Mutating a minibinder against a P2X purinoceptor 7-like protein

The target is a P2X purinoceptor 7-like protein from Hydractinia symbiolongicarpus, possibly a single domain of it. The binder has 63 residues, arranged as two helices joined by a loop. Every structure and binding outcome here comes from prediction, and none from measurement.

Target sequence: MCIWNMKYCESLQSEQLREILADMAETSPSTWKLVKSDIEGHGNRRRTEDNPGWCVCGQCIEMEEERDQVCCQNNIKNHENAEFRHLILDDRVLDLAMRGNSDWLQYPFDPEENACWRYTAYRQYIMWFWGHLGSGNRKVIPSCILRKIRERFPSVDGIYRGFMDRYEALR

Starting design: SKEEFEIALRAYGIFFNRFRIKFGASGDLEPYIEDNSEESRELAGKLKEWAEKLEKIKEELEQ

Computed backbone of the complex, before any changes:
Amino acid sequence: MCIWNMKYCESLQSEQLREILADMAETSPSTWKLVKSDIEGHGNRRRTEDNPGWCVCGQCIEMEEERDQVCCQNNIKNHENAEFRHLILDDRVLDLAMRGNSDWLQYPFDPEENACWRYTAYRQYIMWFWGHLGSGNRKVIPSCILRKIRERFPSVDGIYRGFMDRYEALR
Amino acid sequence: SKEEFEIALRAYGIFFNRFRIKFGASGDLEPYIEDNSEESRELAGKLKEWAEKLEKIKEELEQ
């Protein structure tokens, strides 16, 4: 509600923010519908304390680097898919996947080290979602997928460094 | 106005995630993989522009 008799409606920042939002709505009306639905809230949506602002699925975690701030976007191949639970989170399936893809005998697989299980799960997810990628084709695993893998194979100290980083730190 | 900034930041995040899945593994504001490369560059430019404006406003609000 705007005050007709005032020289300024609100702060300059508020006017700039409205211009940005208008530009967004004009740029992609379909994406803007998602924004409006999220802003209006529909009772079942979690607030930002549990989910980052870029999250649509309700399951993302905060990521330090902007390039890692990725949501699954409620894709059919996401963390609620039955194949995801069976192919990426089942340690019997991961053990077979590790053995089938483990020409990398340079690193010791330790079933007591959850980092080994997480590394295998990450590779399984990439192959499941995108198929085989050539050398130099890196895909970012959505943070909500990372959350589910980390919940299944948690880190003892709460820090997640990846399998190769852990190997390098030990050297 | 801080609440207005949080709404704008949330909108930016929804736009970024929608386009980032199409950009692939780099995570940067790169062209769409599934769309025309010129259109993807224009959309990436928009995301960069919005992020820069929001960063400037954030700094002013934190003063």
């Amino acid at each position: 509600m705007c005050i007709w008799n005032m020289k300024y409606c609100e702060s300059l920042q508020s006017e700039q923010l409205r211009e940005i939002l208008a530009d967004m709505a004009e740029t992609s009306p379909s994406t803007w519908k998602l924004v409006k639905s999220d802003i209006e809230g529909h009772g079942n949506r979690r607030r930002t304390e549990d989910n980052p602002g870029w999250c649509v699925c309700g399951q993302c975690i905060e990521m330090e680097e902007e390039r890692d701030q990725v949501c699954c976007q409620n894709n059919i191949k996401n963390h609620e898919n039955a194949e995801f639970r069976h192919l990426i989170l089942d340690d019997r399936v991961l053990d077979l996947a590790m053995r089938g893809n483990s020409d990398w005998l340079q690193y010791p697989f330790d079933p007591e080290e959850n980092a080994c299980w997480r590394y295998t799960a990450y590779r399984q997810y990439i192959m499941w979602f995108w198929g085989h990628l050539g050398s130099g084709n890196r895909k970012v695993i959505p943070s909500c997928i990372l959350r589910k893998i980390r919940e299944r194979f948690p880190s003892v100290d709460g820090i997640y460094r990846g399998f190769m980083d852990r190997y390098e730190a030990l050297r | 106005s801080k609440e207005e900034f949080e709404i704008a930041l949330r909108a930016y995040g929804i736009f970024f995630n929608r386009f980032r899945i199409k950009f692939g593994a780099s995570g940067d504001l790169e062209p769409y993989i599934e769309d025309n490369s010129e259109e993807s560059r224009e959309l990436a430019g928009k995301l960069k522009e919005w992020a820069e404006k929001l960063e400037k406003i954030k700094e002013e609000l934190e003063q």

In the starting model, the binder's first helix lays Ala11, Ile14 and Phe15 against a largely nonpolar patch around target Met24 and Val35. Binder Arg10 forms a salt bridge with target Asp38, and binder Asn17 hydrogen bonds to the backbone of target Cys71. On the second helix, Trp50 covers target Ile20, Asp23, Met24 and Thr27, while binder Lys53, Leu54, Ile57 and Leu61 follow the target helix toward its Gln13. Each round mutates the best design so far and is compared with it.

Round 1. After p.Glu34Asp, the binder is predicted to hold the target about as tightly as the starting design does. The mutation shortens an acidic loop side chain by one carbon. The binder settles a little differently, but neither residue has a lasting partner on the target, which may explain the tie. The mutation is not kept.

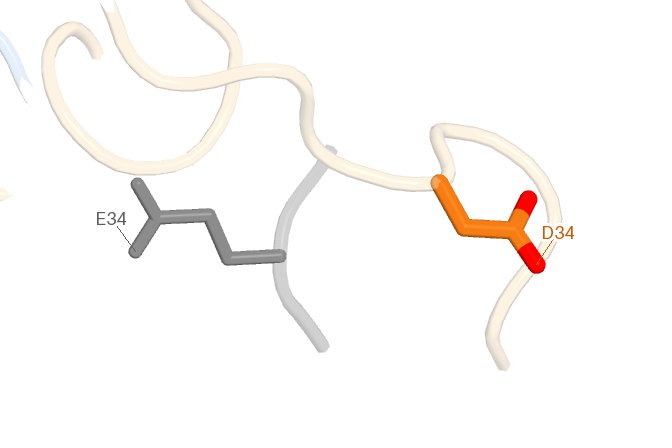
The p.Glu34Asp site, with the old side chain gray, the new one orange and no target residue (blue in these close-ups) near enough to draw. The close-ups each come from a single predicted structure, whose polar contacts are dashed; the text goes by what most predictions agree on, which may be fewer bonds.

Round 2. For p.Tyr32Asp, the computed verdict on binding is neutral. A large aromatic residue in the loop becomes a small acid, and although the binder moves, neither makes persistent contact with the target. The starting design stays.

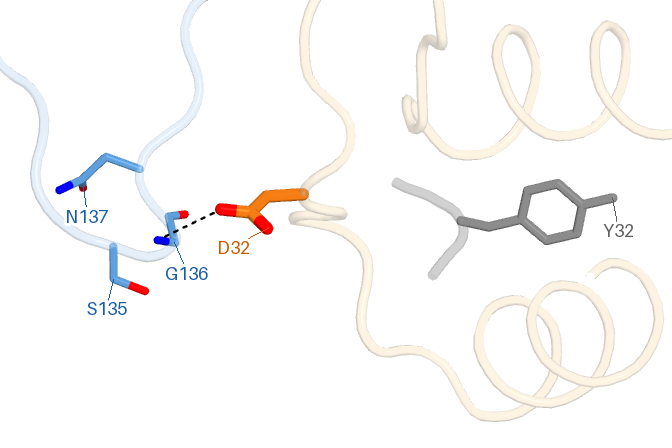
The p.Tyr32Asp site with target Ser135, Gly136 and Asn137.

Round 3. The model suggests that p.Phe5Met leaves the binder gripping the target just as tightly. Near the start of the first helix, flexible methionine rests against target Leu17 as the ring did, so this contact apparently needs no aromatic group. Phe5 is retained.

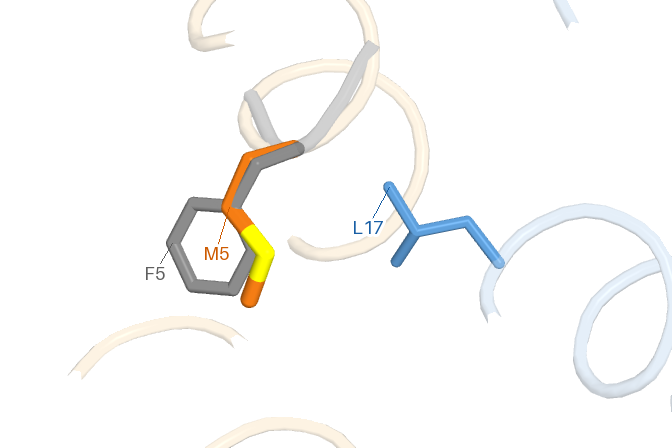
The p.Phe5Met site with target Leu17.

Round 4. Against the best design so far, p.Phe5Trp is predicted to leave binding essentially unchanged. The larger ring also finds target Leu17 and no further partner. The position seems to accept nonpolar side chains of several sizes without rewarding bulk, and the mutation is set aside.

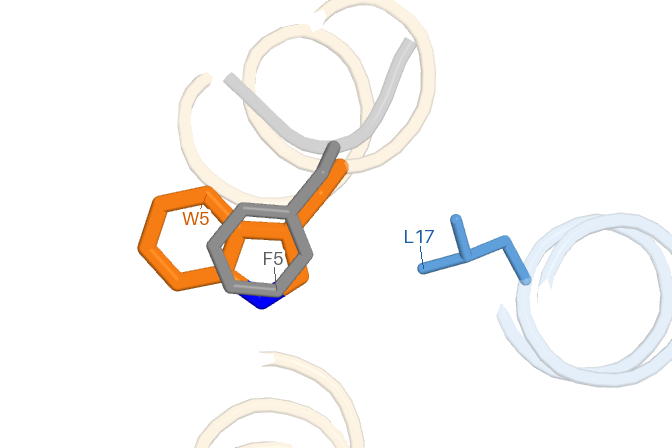
The p.Phe5Trp site with target Leu17.

Round 5. After p.Phe5Leu/p.Gly13Lys/p.Glu34Asp, the binder is predicted to hold the target far more tightly. Leu5 keeps the contact with target Leu17. On the first helix, Lys13 forms a salt bridge with target Glu66, where glycine had no side chain to offer. Binder Asp34 now meets target Asn137 and pairs with target Lys139. The binder repositions, gaining hydrogen bonds from its Ile14 and Ile21 backbones to target Gln73 and Trp130, respectively, and from its Tyr32 to target Asn137. Since p.Glu34Asp alone was neutral, the gain presumably needs one or both of the other mutations, but none can be credited separately. All three are carried forward.

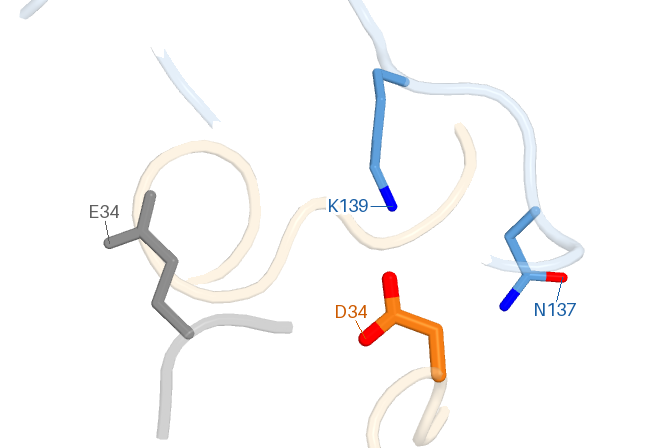
The p.Glu34Asp site with target Asn137 and Lys139.

Round 6. For p.Asn17Ser/p.Arg20Trp/p.Lys22Trp, the predicted verdict is strongly unfavorable. All three lie late in the first helix. Binder Asn17 lay against target Val70, Cys71 and Gln73, and binder Arg20 against target Arg67 and Val70, each with a hydrogen bond to target backbone. Ser17 and Trp20 keep none of this, while position 22 remains marginal. Losing both anchors is a plausible cause, though their shares are unknown. The round 5 design stands.

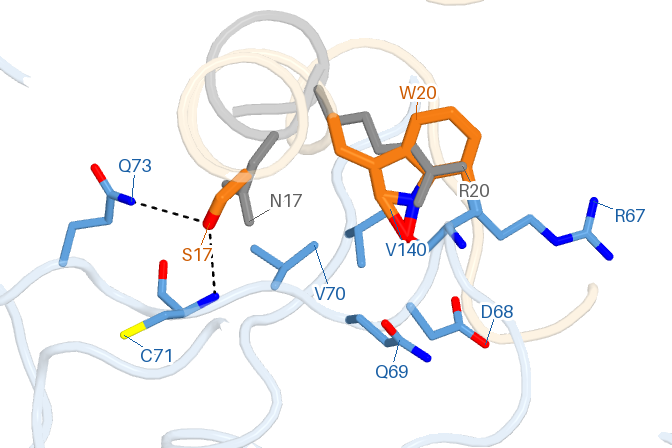
The p.Asn17Ser and p.Arg20Trp sites with target Arg67, Val70, Cys71 and Gln73.

Round 7. In the model, p.Ile21Phe leaves the binder attached less tightly. Ile21, on the first helix, fitted against target Cys72, Gln73 and Phe129, with its backbone bonded to target Trp130. Phenylalanine sustains no contact, and neighboring binder Arg20 loses target Val70. A rigid ring probably fits this spot poorly, so Ile21 stays.

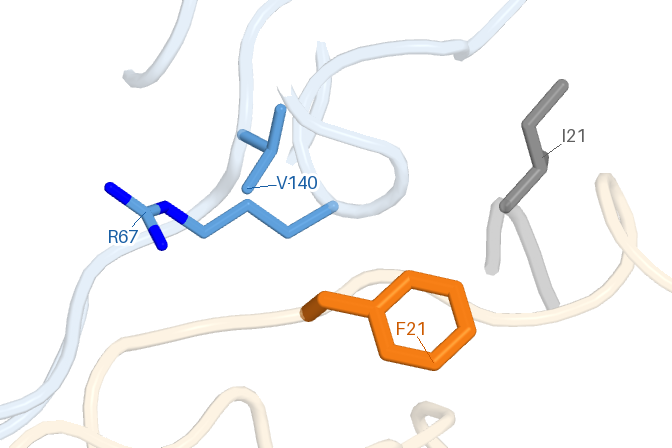
The p.Ile21Phe site with target Arg67 and Val140.

Round 8. Against the best design so far, p.Arg10Ala/p.Ile21Trp/p.Ile57Tyr is predicted to make a far poorer binder. No reliable placement emerges, so only the old contacts can be read. Alanine cannot reproduce Arg10's salt bridge to target Asp38 or its bonds to the backbone of target Gly53 and Cys55. Position 21 again receives a ring, and tyrosine enlarges the second-helix residue that lay against target Gln16 and Leu17. Any of these could be responsible, and all are dropped.

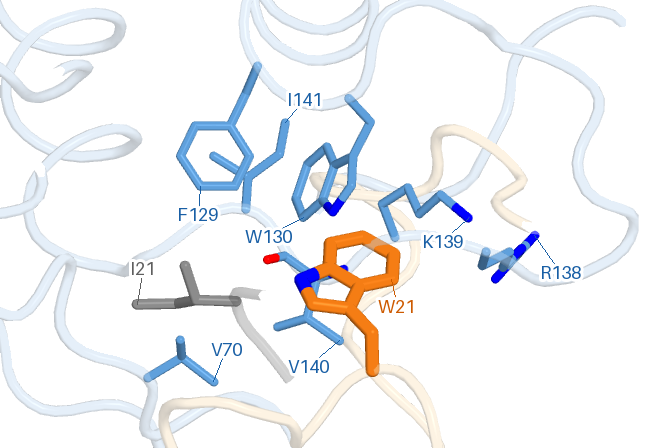
The p.Ile21Trp site, laid onto the earlier pose, with target Val70, Phe129, Trp130 and Val140.

Round 9. After p.Lys22Arg, the modelled hold on the target is looser. Both basic residues only graze target Trp130 from the end of the first helix. Elsewhere contacts are traded: binder Lys13 gains target Trp54, for example, while binder Ile14 loses target Leu34. The contacts at position 22 do not explain the decline. Lysine stays.

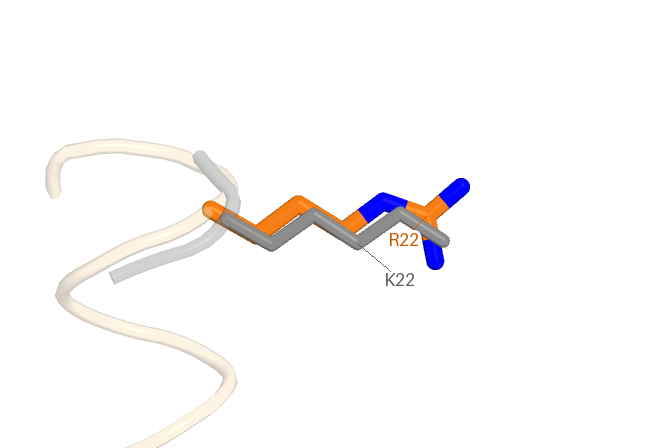
The p.Lys22Arg site, with no target residue near enough to draw.

Round 10. For p.Ile21Thr, the computed verdict is unfavorable. Threonine is branched like isoleucine but smaller and polar. It touches target Trp130, yet gives up the backbone bond to it and the contacts with target Cys72, Gln73 and Phe129. Together with round 7, this suggests that the site wants a medium-sized aliphatic residue. Ile21 is kept.

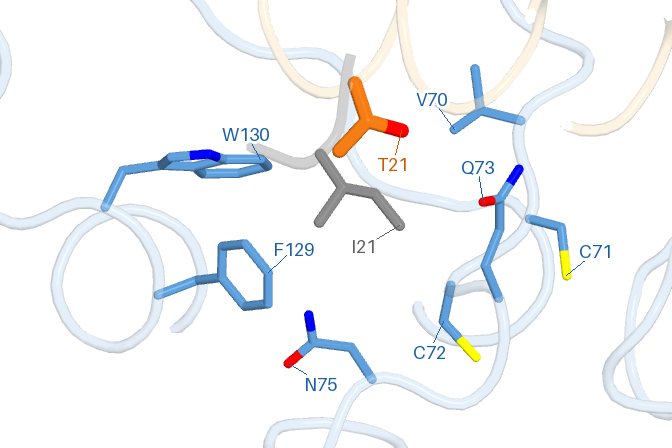
The p.Ile21Thr site with target Cys72, Gln73, Phe129 and Trp130.

Round 11. The prediction is that p.Arg18Lys leaves the binder gripping less tightly. This first-helix position keeps its charge and its contact with target Thr31. The binder moves, however, and its Arg20 loses target Val70 and the bond to target Arg67. The cost may lie in that rearrangement, though its cause is unclear. Arg18 remains.

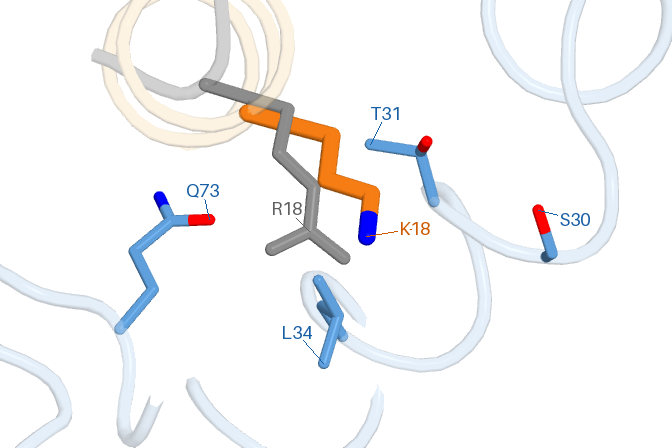
The p.Arg18Lys site with target Thr31, Leu34 and Gln73.

Round 12. Against the best design so far, p.Gly24Tyr is predicted to give a poorer binder. Gly24, early in the loop, skimmed target Trp130, Arg138 and Lys139, whereas tyrosine skims only Arg138. Binder Arg20 also comes away from target Arg67 and Val70. Glycine may permit a turn or close approach that tyrosine hinders, and it is retained.

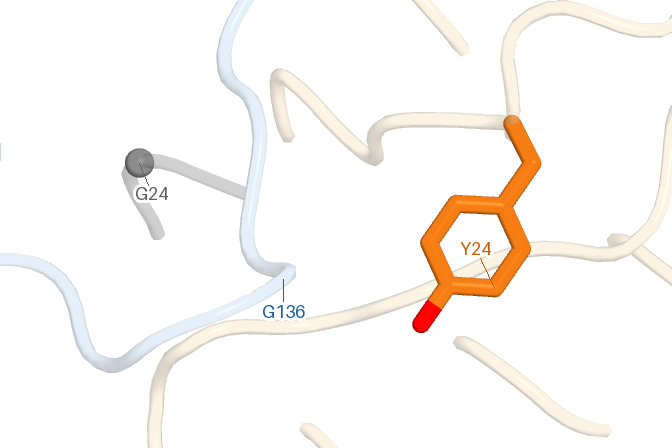
The p.Gly24Tyr site with target Gly136.

Round 13. After p.Glu4Gln/p.Phe15Tyr/p.Lys22Met, the binder is expected to hold on more loosely. Gln4 gains a hydrogen bond to target Ser14. Tyr15 keeps most of phenylalanine's contacts and bonds to the backbone of target Met24 and Ser28, while Met22 stays peripheral. Binder Tyr32 loses its bond to target Asn137. New hydrogen bonds need not repay the cost of taking polar groups out of water, but no single cause can be identified here. The set is discarded.

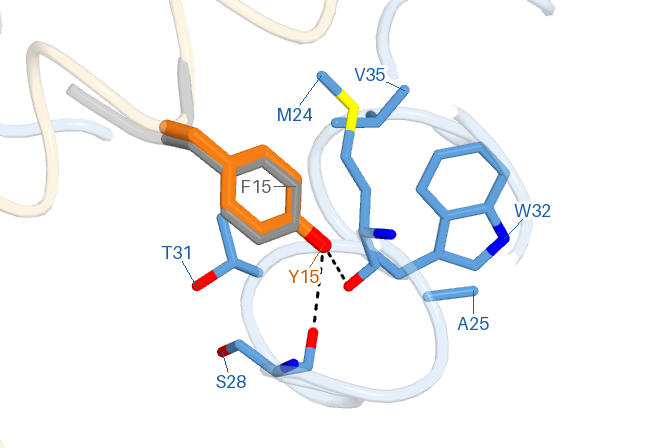
The p.Phe15Tyr site with target Met24, Ser28, Thr31, Trp32 and Val35.

Round 14. For p.Ala25Ser, the predicted verdict is unfavorable. Both loop residues merely brush the region of target Arg138, and the added hydroxyl finds no lasting partner. Binder Arg20 loses target Val70 and binder Ile21 loses target Gln73, for no evident local reason. Ala25 stays.

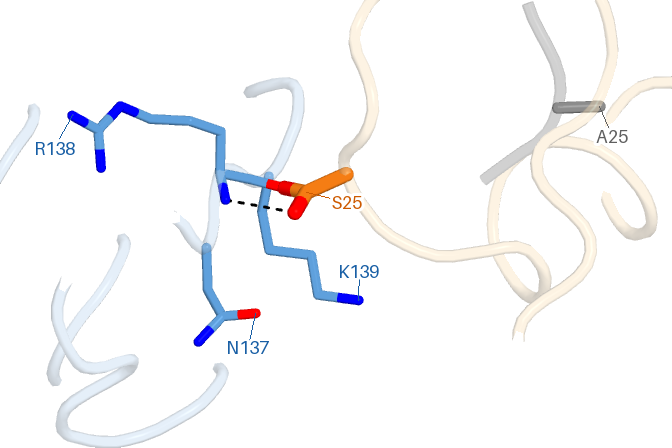
The p.Ala25Ser site with target Asn137, Arg138 and Lys139.

Round 15. The model suggests that p.Tyr32Asp leaves the binder gripping the target more tightly. Tyr32 offered a hydrogen bond to target Asn137. Aspartate lies against that residue, bonds to its backbone and forms a salt bridge with target Lys139. Binder Asp35 also pairs with Lys139, and binder Asp34 reaches target His132 and Ser135, although binder Ile21 loses target Cys72 and Gln73. The same mutation was neutral in round 2, probably because position 32 engages the target only after the changes of round 5. It is carried forward.

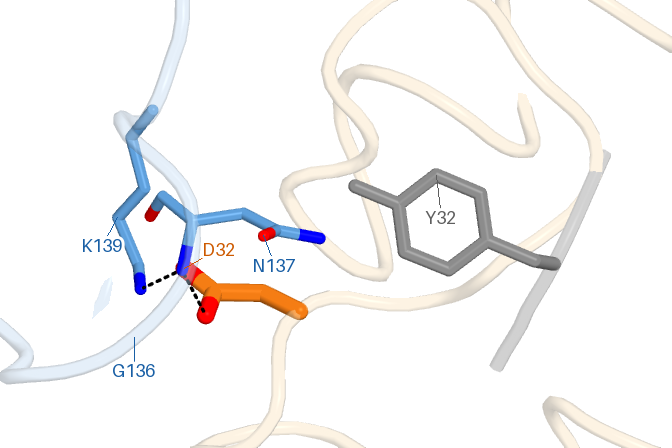
The p.Tyr32Asp site with target Gly136, Asn137 and Lys139.

Round 16. Against the best design so far, p.Ala11Gln/p.Glu30Arg/p.Lys46Tyr is predicted to make a far poorer binder, with no dependable bound position. Glutamine may crowd the spot where Ala11 met target Met24 and Val35. Arg30 reverses a loop charge that lay near target Asn137, and Tyr46 cannot form lysine's salt bridge from the second helix to target Asp23. These effects cannot be separated, and the round 15 design stands.

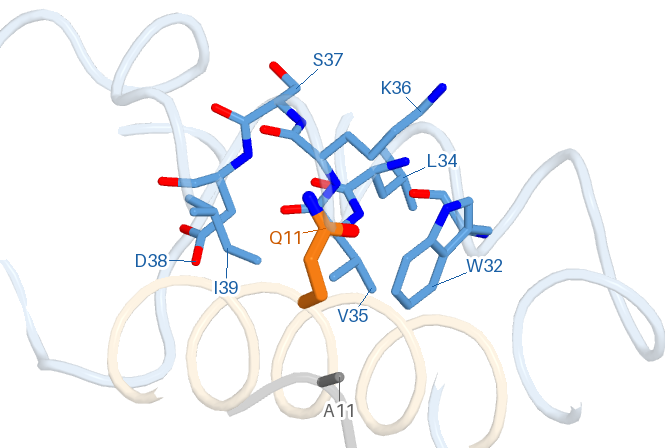
The p.Ala11Gln site, laid onto the earlier pose, with target Leu34, Val35 and Asp38.

Round 17. After p.Ala8His/p.Ile14Met/p.Leu54Met, the predicted hold is far looser, and again the binder cannot be placed reliably. Binder Ala8 sat just off target Leu17, Leu21 and Met24, where histidine may lack room. Binder Ile14 nestled among target Leu34, Val35, Asp38 and Val56, and binder Leu54 met target Ile20. Methionine keeps their nonpolar character but changes their shape. The cause remains open, and none is kept.

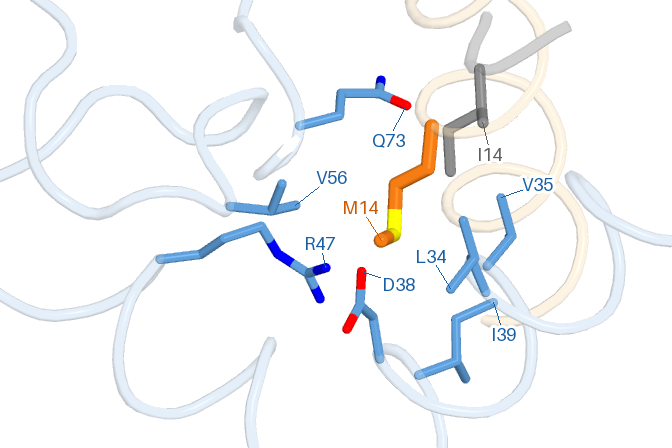
The p.Ile14Met site with target Leu34, Val35, Asp38 and Val56.

Round 18. For p.Arg18Met, the computed verdict is neutral. Methionine keeps the contact with target Thr31 and loses arginine's hydrogen bond to target Gln73, which binder Asn17 now bonds to instead. Since lysine fared worse in round 11, positive charge seems not to be what matters here. Arg18 stays.

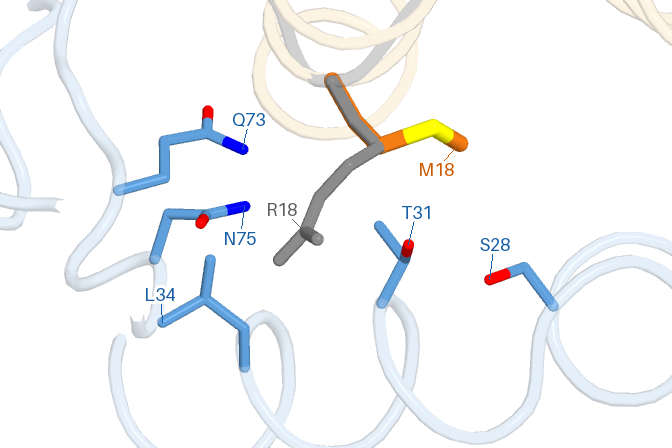
The p.Arg18Met site with target Thr31, Leu34 and Gln73.

Round 19. In the model, p.Asn17Ser/p.Ser26Glu/p.Asp32Phe leaves the binder attached far less tightly. Ser17 keeps the bond to the backbone of target Cys71 but loses asparagine's wider contacts, and loop position 26 stays marginal. Phe32 touches target Asn137 and Lys139 without a hydrogen bond or salt bridge, and binder Asp34 and Asp35 lose their round 15 gains. Disruption of this acidic cluster is a plausible cause, though the other mutations may contribute. The set is dropped.

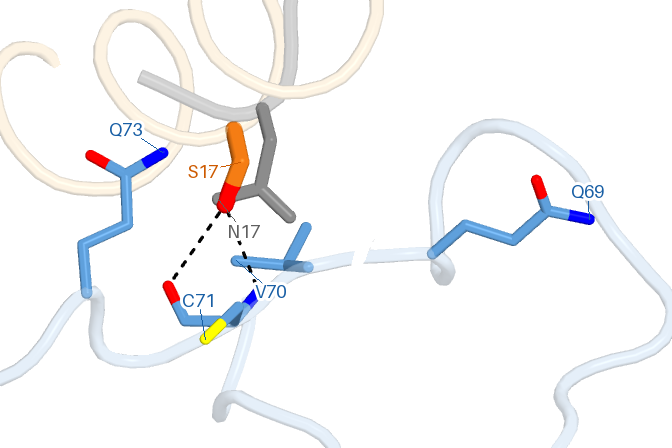
The p.Asn17Ser site with target Val70, Cys71 and Gln73.

The best design overall is that of round 15, carrying p.Phe5Leu/p.Gly13Lys/p.Tyr32Asp/p.Glu34Asp. It is predicted to bind far better than the starting design, and its interface is modelled with confidence.

Final design: SKEELEIALRAYKIFFNRFRIKFGASGDLEPDIDDNSEESRELAGKLKEWAEKLEKIKEELEQ

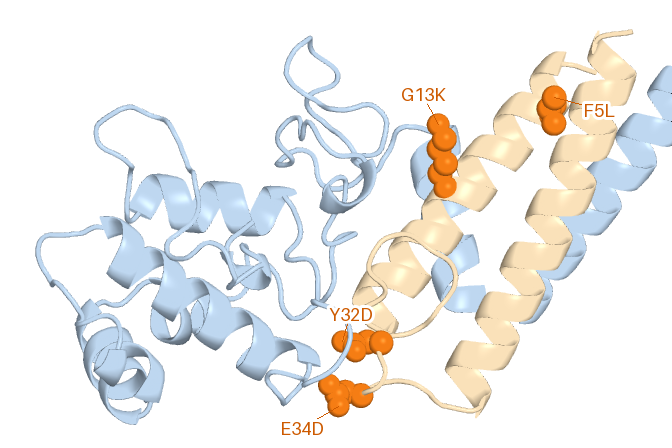
The final complex, with the target pale blue, the binder pale orange and the side chains that differ from the start as orange spheres.

The predictions favor a nonpolar core in which binder Ala11, Ile14, Phe15 and Trp50 cover the target helices around Ile20, Met24 and Val35. Binder Arg10 and Lys46 supply positive partners for target Asp38 and Asp23. Beside the core, binder Asn17 and Arg20 bond to target backbone at Cys71 and Arg67, and a medium aliphatic residue at binder position 21 meets target Phe129. Of these, only position 21 was varied alone, so the other preferences are less certain.

In the binder's loop, the models favor aspartates at 32, 34 and 35, facing the target from His132 to Lys139, with Asp32 the best supported. Lys13 belongs to the favored combination, although its salt bridge does not persist in the final model. Binder position 5 accepts varied nonpolar residues, and position 18 takes arginine or methionine.

The predictions argue against a ring or threonine at binder position 21, lysine at 18, and even the seemingly peripheral arginine at 22, tyrosine at 24 and serine at 25. They also discourage changing several core residues or charged anchors at once.